Client: The target is a family I36 peptidase inhibitor from Actinomycetes: MLLATTATVGLGLAALPATAAPATGHTGVLNAGGACSSGNFCLYENSEYNENAGDHWRNLRASDKDFDNNNWRDAVGGDSGDGMNDETSSVKNRSGCTVALYQNADHKGDHTVFANGTYDAYLSNNKIGDNRASSAKFVC

My starting design is an 84-residue minibinder: MKLLKYEVVNEEVDGLKFKLKAEFESDDGRIYTLGLIKDDDGLNAGFEVRDKNGKKIPLKPKKKTEEDRKEAKEIAKKLYKELQ

The two are predicted to dock like this:
């Protein structure tokens, strides 16, 4: 029972399955945004979780050293045929882990760290930057 | 909106549980591809929109597709529930 089910960062403690994530009130899908199931770090090609254009998405459950090995998924869960490297604009972290998102492959370069339960509609506001993510490292 | 086709599915892709895939045509000829997902908060939907020539178009401005997406989502949810 480590980490007390709840290591809250930036926030009010929610009730019970709400862990320490500061994103109380942010469970579920934001207005017109993409879904993100528990257990996943969810990446979206467009800002605001794909609300505005292009419905490409990808969910991760473990570290990925090189997004060049991945295509986006389309709105029906199929392979879009579009590579996802350097195309991420927003994320939701429901993975249960802390996730660092890196500018370069192999977890190198500028990065931003997302605690479990956090999300960001505009990676342009982060050190990692918009359309630059190339790898993700999970710290569980 | 005109429902062109649908397929009831039970597929999990990267944690998202897809329950229905559908295509709709708007009165002005746009084609909406819808994936109906069941998540922890209920039924939700993702969309791609193409013009009548098959070119993907952005969902901005939201007003332009908002009513169509809302209508398609409700049709898909009703259809899925009736088929259970």

How does it sit?

Consultant: Every structure and binding effect here is inferred by computation, not observed. Binder residues Val13, Leu16 and Phe18 gather around target Trp57, while binder Asp14 forms salt bridges with target Arg58 and Arg73. Further along, binder Asp40 pairs with target Arg94, and binder Leu59 and Lys62 reach target Ala53 and Glu51, respectively.

Client: Binder Lys21 rests against target Val76. Is p.Lys21Glu an improvement or a regression?

Consultant: A predicted regression, so the starting design stays. The mutant has no reliable pose, which leaves its contacts unknown and any role for the charge reversal a guess.

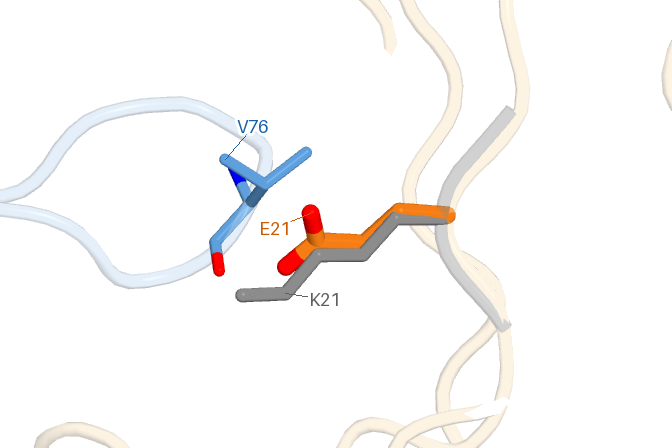
p.Lys21Glu overlaid on the earlier pose near Val76, with the old side chain gray, the new one orange and target residues blue. Only one of the repeated predictions is pictured each time, with dashes for its possible hydrogen bonds; the text counts only contacts that most of the models share.

Client: Binder strand residue Phe47 grazes target Asp55 and Ala75. Does p.Phe47Val reduce binding?

Consultant: No, predicted binding rises greatly, and this becomes the best design so far. Val47 makes a backbone-to-backbone hydrogen bond with target Gly54, and binder Asn44 gains contacts with target Gly33 and Ala35, though the salt bridge to target Arg94 goes. Removing the bulky ring may let the binder settle closer.

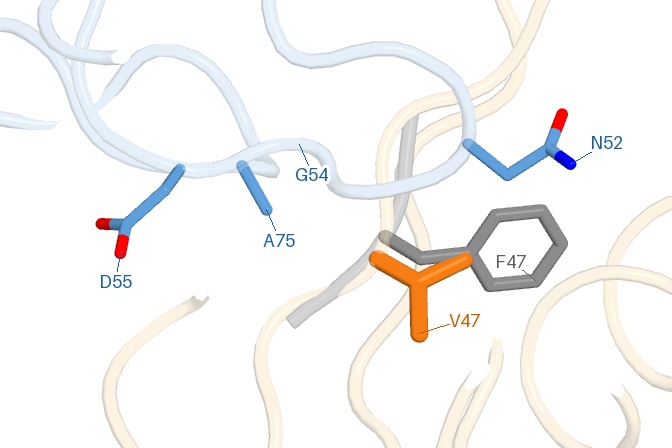
p.Phe47Val with target Asn52, Gly54, Asp55 and Ala75.

Client: Binder strand residue Leu16 lies against target Ala35 and Trp57. Does p.Leu16Gln outperform the best design so far?

Consultant: Yes, in the prediction, and it carries forward. Gln16 keeps both contacts, reaches target Asn59, and hydrogen-bonds to target Ser37 and the Ala35 and Ser37 backbone. Its amide seems suited to this polar rim. Binder Arg69 also gains backbone partners on the target while Val47 loses its bond, so the benefit may not be purely local.

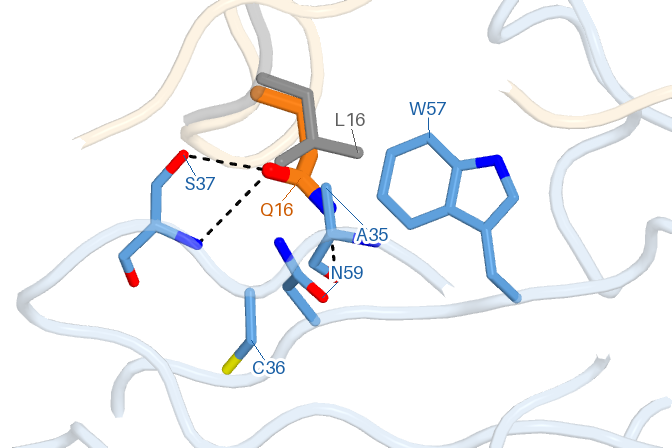
p.Leu16Gln with target Ala35, Ser37, Trp57 and Asn59.

Client: With Gln16 making those bonds, does binding go down after p.Gln16Val?

Consultant: Yes, predicted binding falls sharply, so Gln16 stays. Valine touches only target Trp57, and is probably too short to span the gap to target Ala35.

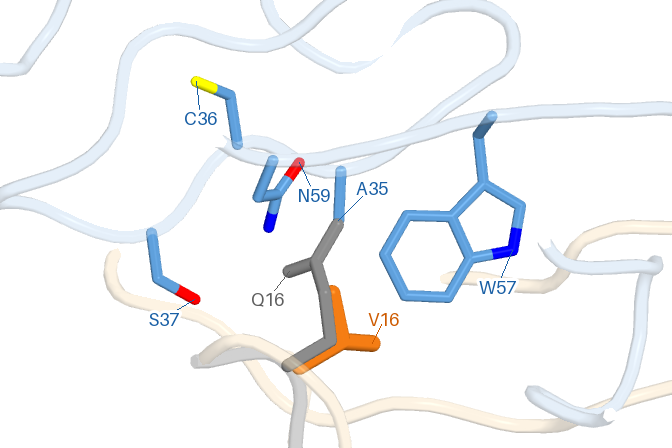
p.Gln16Val with target Ala35, Ser37, Trp57 and Asn59.

Client: Binder loop residue Leu59 now just brushes target Asn46, Ala53 and Gly54. Is p.Leu59Gln predicted to be the better binder?

Consultant: Yes, predicted better, and it joins the best design so far. Gln59 only skims target Asn46 and Ala53, so the contacts don't explain the gain.

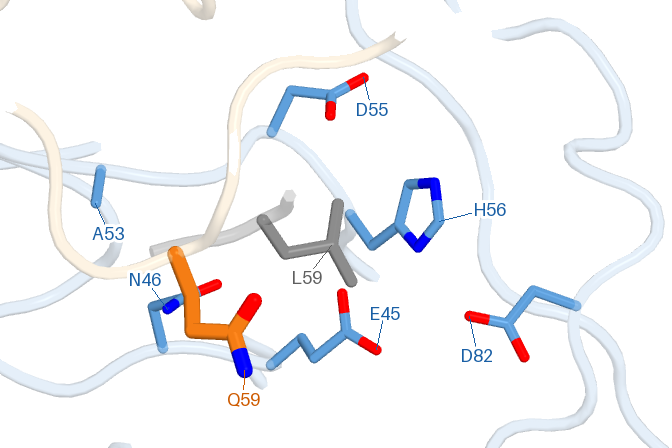
p.Leu59Gln with target Asn46, Ala53, Asp55 and His56.

Client: Binder loop residue Asp14 touches target Trp57, pairs with Arg58 and Arg73, and has a backbone bond to Asn59. Does p.Asp14Glu reduce affinity?

Consultant: No, predicted affinity seems steady, and Asp14 stays. Glutamate keeps both salt bridges and lies along the target's arginines, suggesting that either acid length suits them.

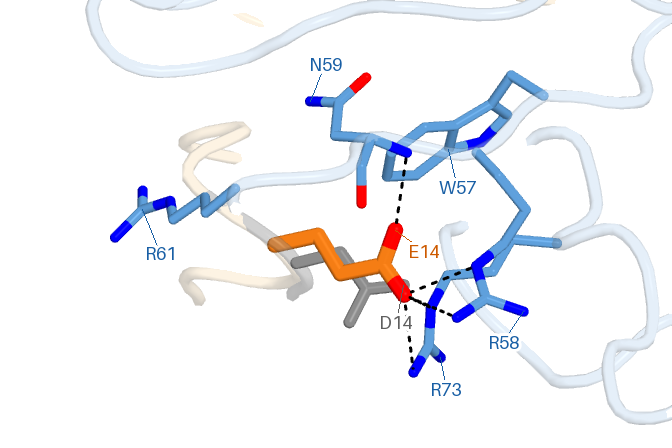
p.Asp14Glu with target Trp57, Arg58, Asn59 and Arg73.

Client: Binder Gln16 still links target Ala35, Ser37, Trp57 and Asn59. Is the reversal, p.Gln16Leu, an improvement or a regression?

Consultant: Neither; it is predicted on par, and Gln16 stays. Leucine lacks the hydrogen bonds but touches both target Ala35 and Trp57, which valine fails to do. Reach may therefore matter most, and glutamine's earlier advantage does not reappear in this background.

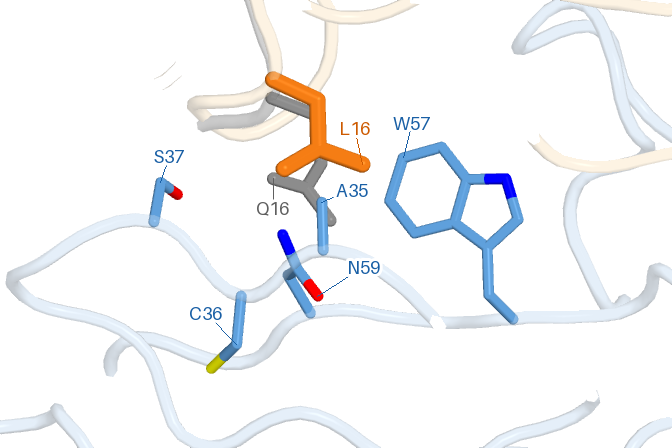
p.Gln16Leu with target Ala35, Ser37, Trp57 and Asn59.

Client: In the binder's helix, Lys73 hydrogen-bonds to the backbone of target Glu51. Does p.Lys73Leu reduce binding?

Consultant: Yes, the prediction is weaker, so Lys73 stays. Leucine makes no lasting contact, and binder Arg69 also loses its bond to Glu51. That backbone probably needs a long hydrogen-bond donor.

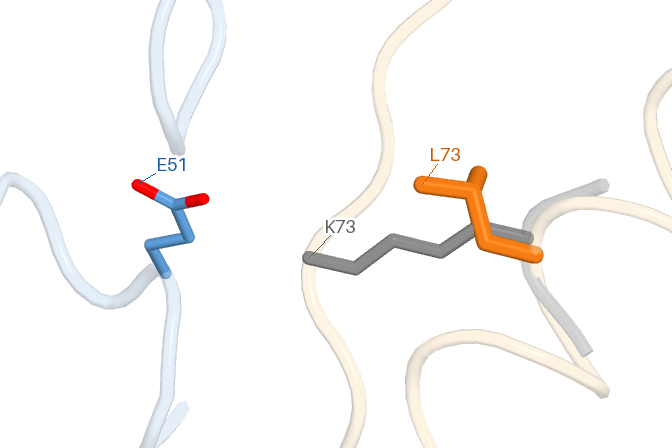
p.Lys73Leu with target Glu51.

Client: Binder Asp68, in the same helix, has no steady partner on the target. Does p.Asp68Glu outperform the best design so far?

Consultant: No, they are predicted to perform alike, and Asp68 stays. Glutamate finds no partner either, so the extra length probably matters little.

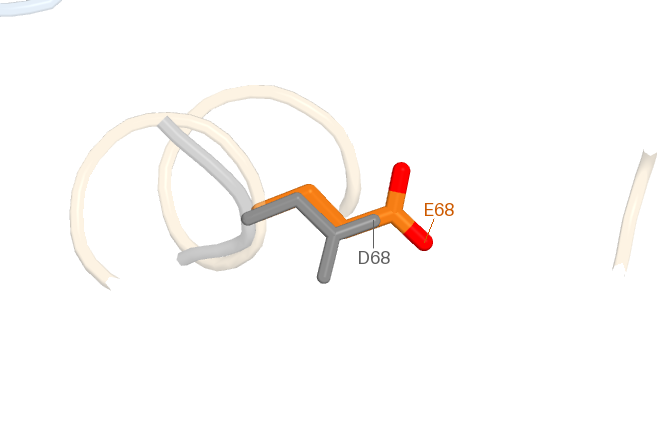
p.Asp68Glu, with no target residue close enough to draw.

Client: Binder helix residue Glu66 leans on target Asn52. After p.Glu66Gln, does binding go down?

Consultant: No, it stays level in the model, and Glu66 remains. Glutamine makes the same contact, which apparently needs no negative charge.

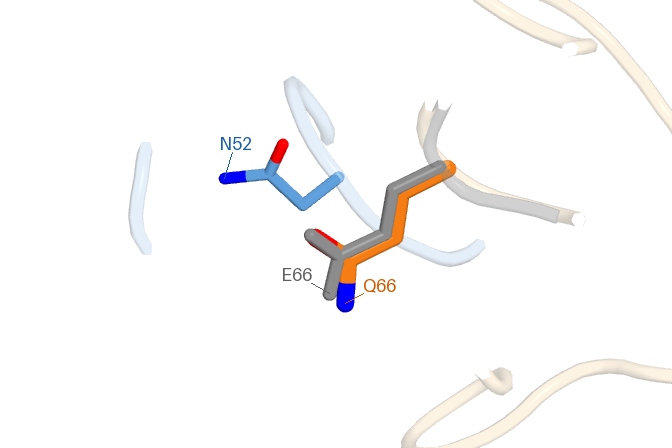
p.Glu66Gln with target Asn52.

Client: Binder strand residue Glu48 sits against target Asp55, acid beside acid. Is p.Glu48Asp predicted to bind better?

Consultant: No, predicted comparable, so Glu48 stays. Aspartate still touches target Asp55, and shortening the side chain presumably leaves any repulsion unresolved.

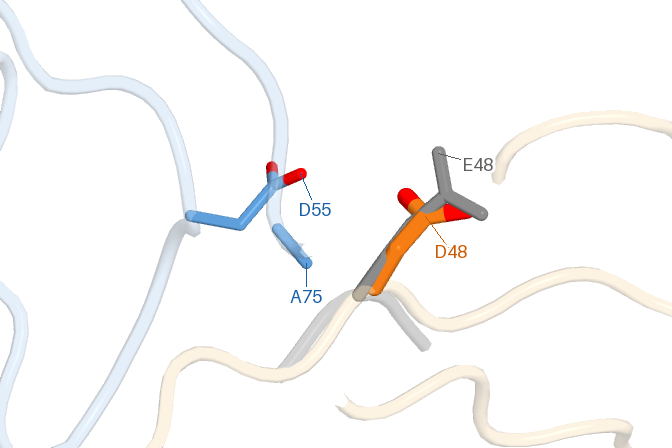
p.Glu48Asp with target Asp55 and Ala75.

Client: Binder strand residue Gly35 has only glancing contact with target Ala75 and Val76. Does p.Gly35Phe reduce affinity?

Consultant: Yes, predicted affinity drops steeply, and Gly35 stays. The ring meets both residues, but binder Phe18 loses target Trp57, binder Val13 loses target Arg73, and binder Asp14 swaps target Arg58 for Arg61. The ring may wedge the interface out of position.

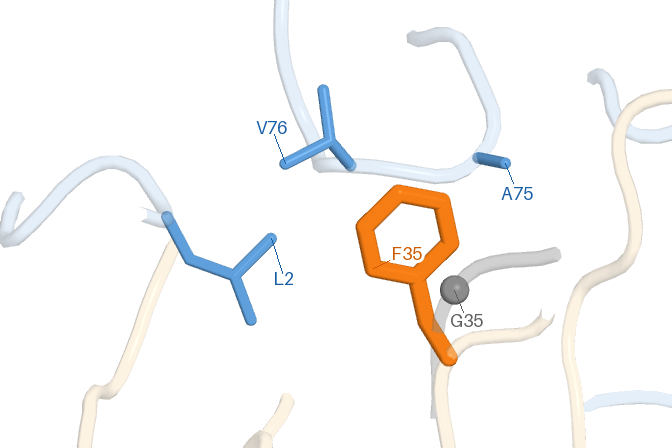
p.Gly35Phe with target Ala75 and Val76.

Client: Binder helix residue Arg69 lies across target Asn52 and Ala53, bonding to the backbone of Asn50, Glu51, Asn52 and Gly54. Is p.Arg69Glu an improvement or a regression?

Consultant: A predicted regression, so Arg69 stays. Glutamate holds no steady contact, and binder Pro61 loses target Ala53. Arginine can donate hydrogen bonds to several backbone carbonyls at once, while a carboxylate cannot, which likely explains the loss.

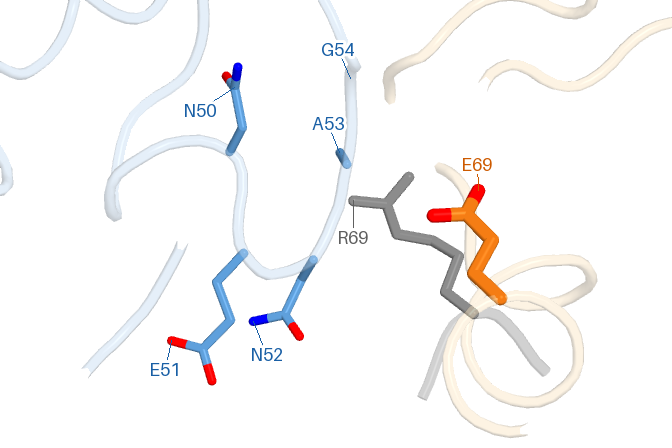
p.Arg69Glu with target Asn50, Glu51, Asn52, Ala53 and Gly54.

Client: Binder loop residue Asp41 now forms a salt bridge with target Arg94. Does p.Asp41Glu reduce binding?

Consultant: No, predicted binding holds, and Asp41 stays. Glutamate keeps the bridge, and binder Asp40 joins in, while binder Gly15 loses its bond to target Ser37. Either acid seems to serve.

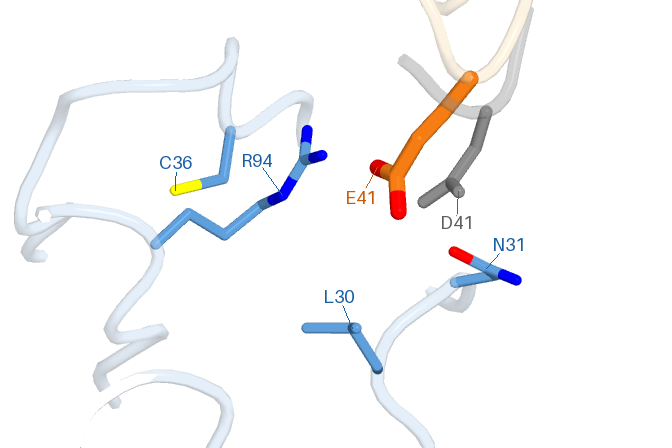
p.Asp41Glu with target Cys36 and Arg94.

Client: Binder strand residue Phe18 nestles against target Trp57, Val76 and Gly77. Does p.Phe18Tyr outperform the best design so far?

Consultant: No, the predictions are alike, so Phe18 stays. Tyrosine keeps those contacts and hydrogen-bonds to target Trp57 and the Ala75 and Gly77 backbone. Losses elsewhere, including binder Asp14's bridge to target Arg58, may offset the new bonds.

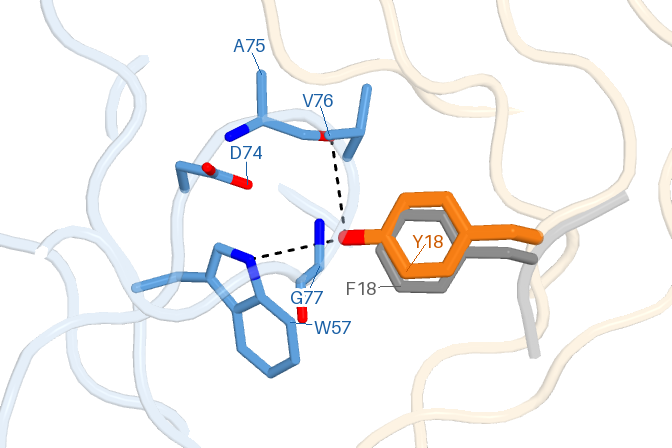
p.Phe18Tyr with target Trp57, Ala75, Val76 and Gly77.

Client: Binder loop residue Asp39 bonds to the backbone of target Cys36 and touches Ser37. Does binding go down with p.Asp39Tyr?

Consultant: Yes, predicted binding goes far down, and Asp39 stays. Tyrosine rests on target Ala35 instead, while binder Asp41 loses target Arg94 and binder Asn44 loses its packing against Ala35. A large ring probably displaces a loop that the small acid holds in place.

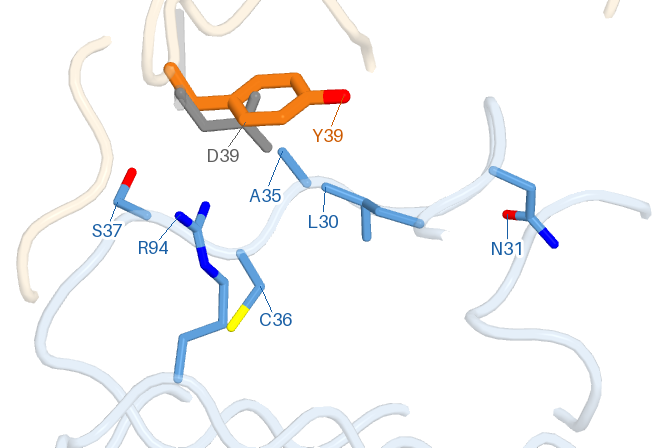
p.Asp39Tyr with target Ala35, Cys36, Ser37 and Arg94.

Client: Back at binder Gly35, which just skims target Ala75 and Val76, is p.Gly35Ile predicted to bind better?

Consultant: No, predicted comparable, and Gly35 stays. Isoleucine meets target Val76, and binder Asp14 gains bonds to target Asn59 and Arg61, but binder Phe18 loses target Trp57 and binder Lys21 loses Val76. Since the Trp57 contact also goes with phenylalanine, that loss alone cannot explain the ring's penalty. Its size or shape may be responsible.

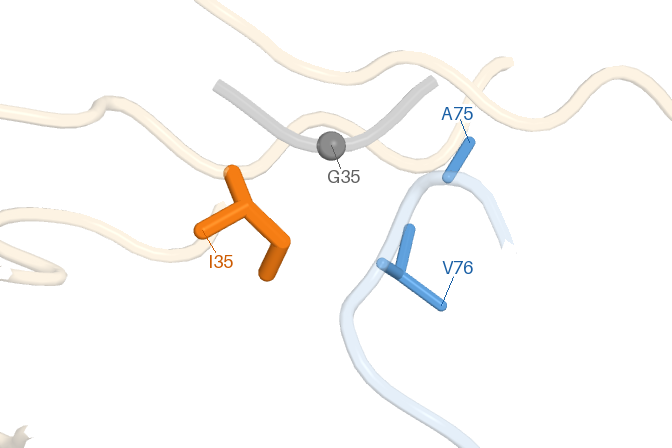
p.Gly35Ile with target Ala75 and Val76.

Client: Binder Glu66 still touches target Asn52. Does p.Glu66Lys reduce affinity?

Consultant: No, modelled affinity seems steady, and Glu66 stays. Lysine touches Asn52 too. With acidic, neutral and basic side chains performing alike, charge appears unimportant here.

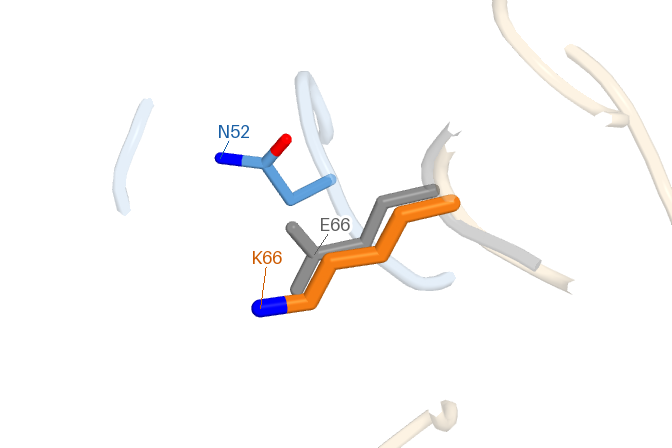
p.Glu66Lys with target Asn52.

Client: Which design comes out best overall?

Consultant: The one carrying p.Leu16Gln+p.Phe47Val+p.Leu59Gln, predicted to bind far better than the start, with a confidently modelled interface: MKLLKYEVVNEEVDGQKFKLKAEFESDDGRIYTLGLIKDDDGLNAGVEVRDKNGKKIPQKPKKKTEEDRKEAKEIAKKLYKELQ

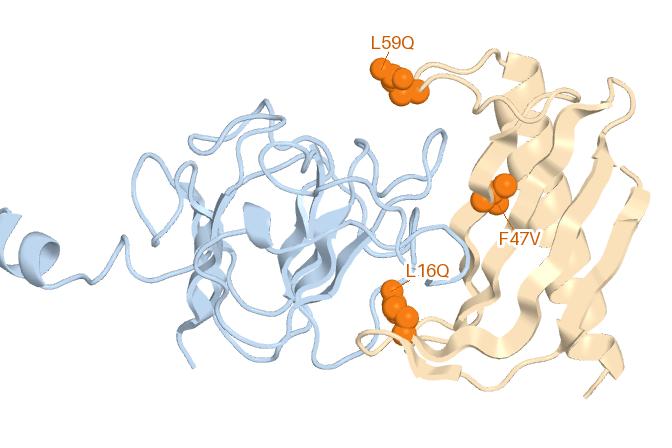
The final complex, with the target pale blue, the binder pale orange and the side chains that differ from the start as orange spheres.

Client: So what does this target want from a binder?

Consultant: Around target Trp57, the predictions favor an aromatic ring at binder position 18 and a side chain at 16 long enough to reach target Ala35, either glutamine or leucine. They accept either acid at binder 14, facing target Arg58 and Arg73, and at 41, facing target Arg94.

They favor long hydrogen-bond donors, binder Arg69 and Lys73, for the target backbone from Asn50 to Gly54, and compact Asp39 beside target Cys36. They also prefer valine to phenylalanine at binder 47 and, for unclear reasons, glutamine to leucine at 59. Binder position 66 tolerates either charge.

In the binder, they argue against bulky rings at 35 and 39, valine at 16, leucine at 73, glutamate at 69 and, less certainly, glutamate at 21. Extra contacts alone do not guarantee better predicted binding, so check what each edit costs elsewhere in the interface.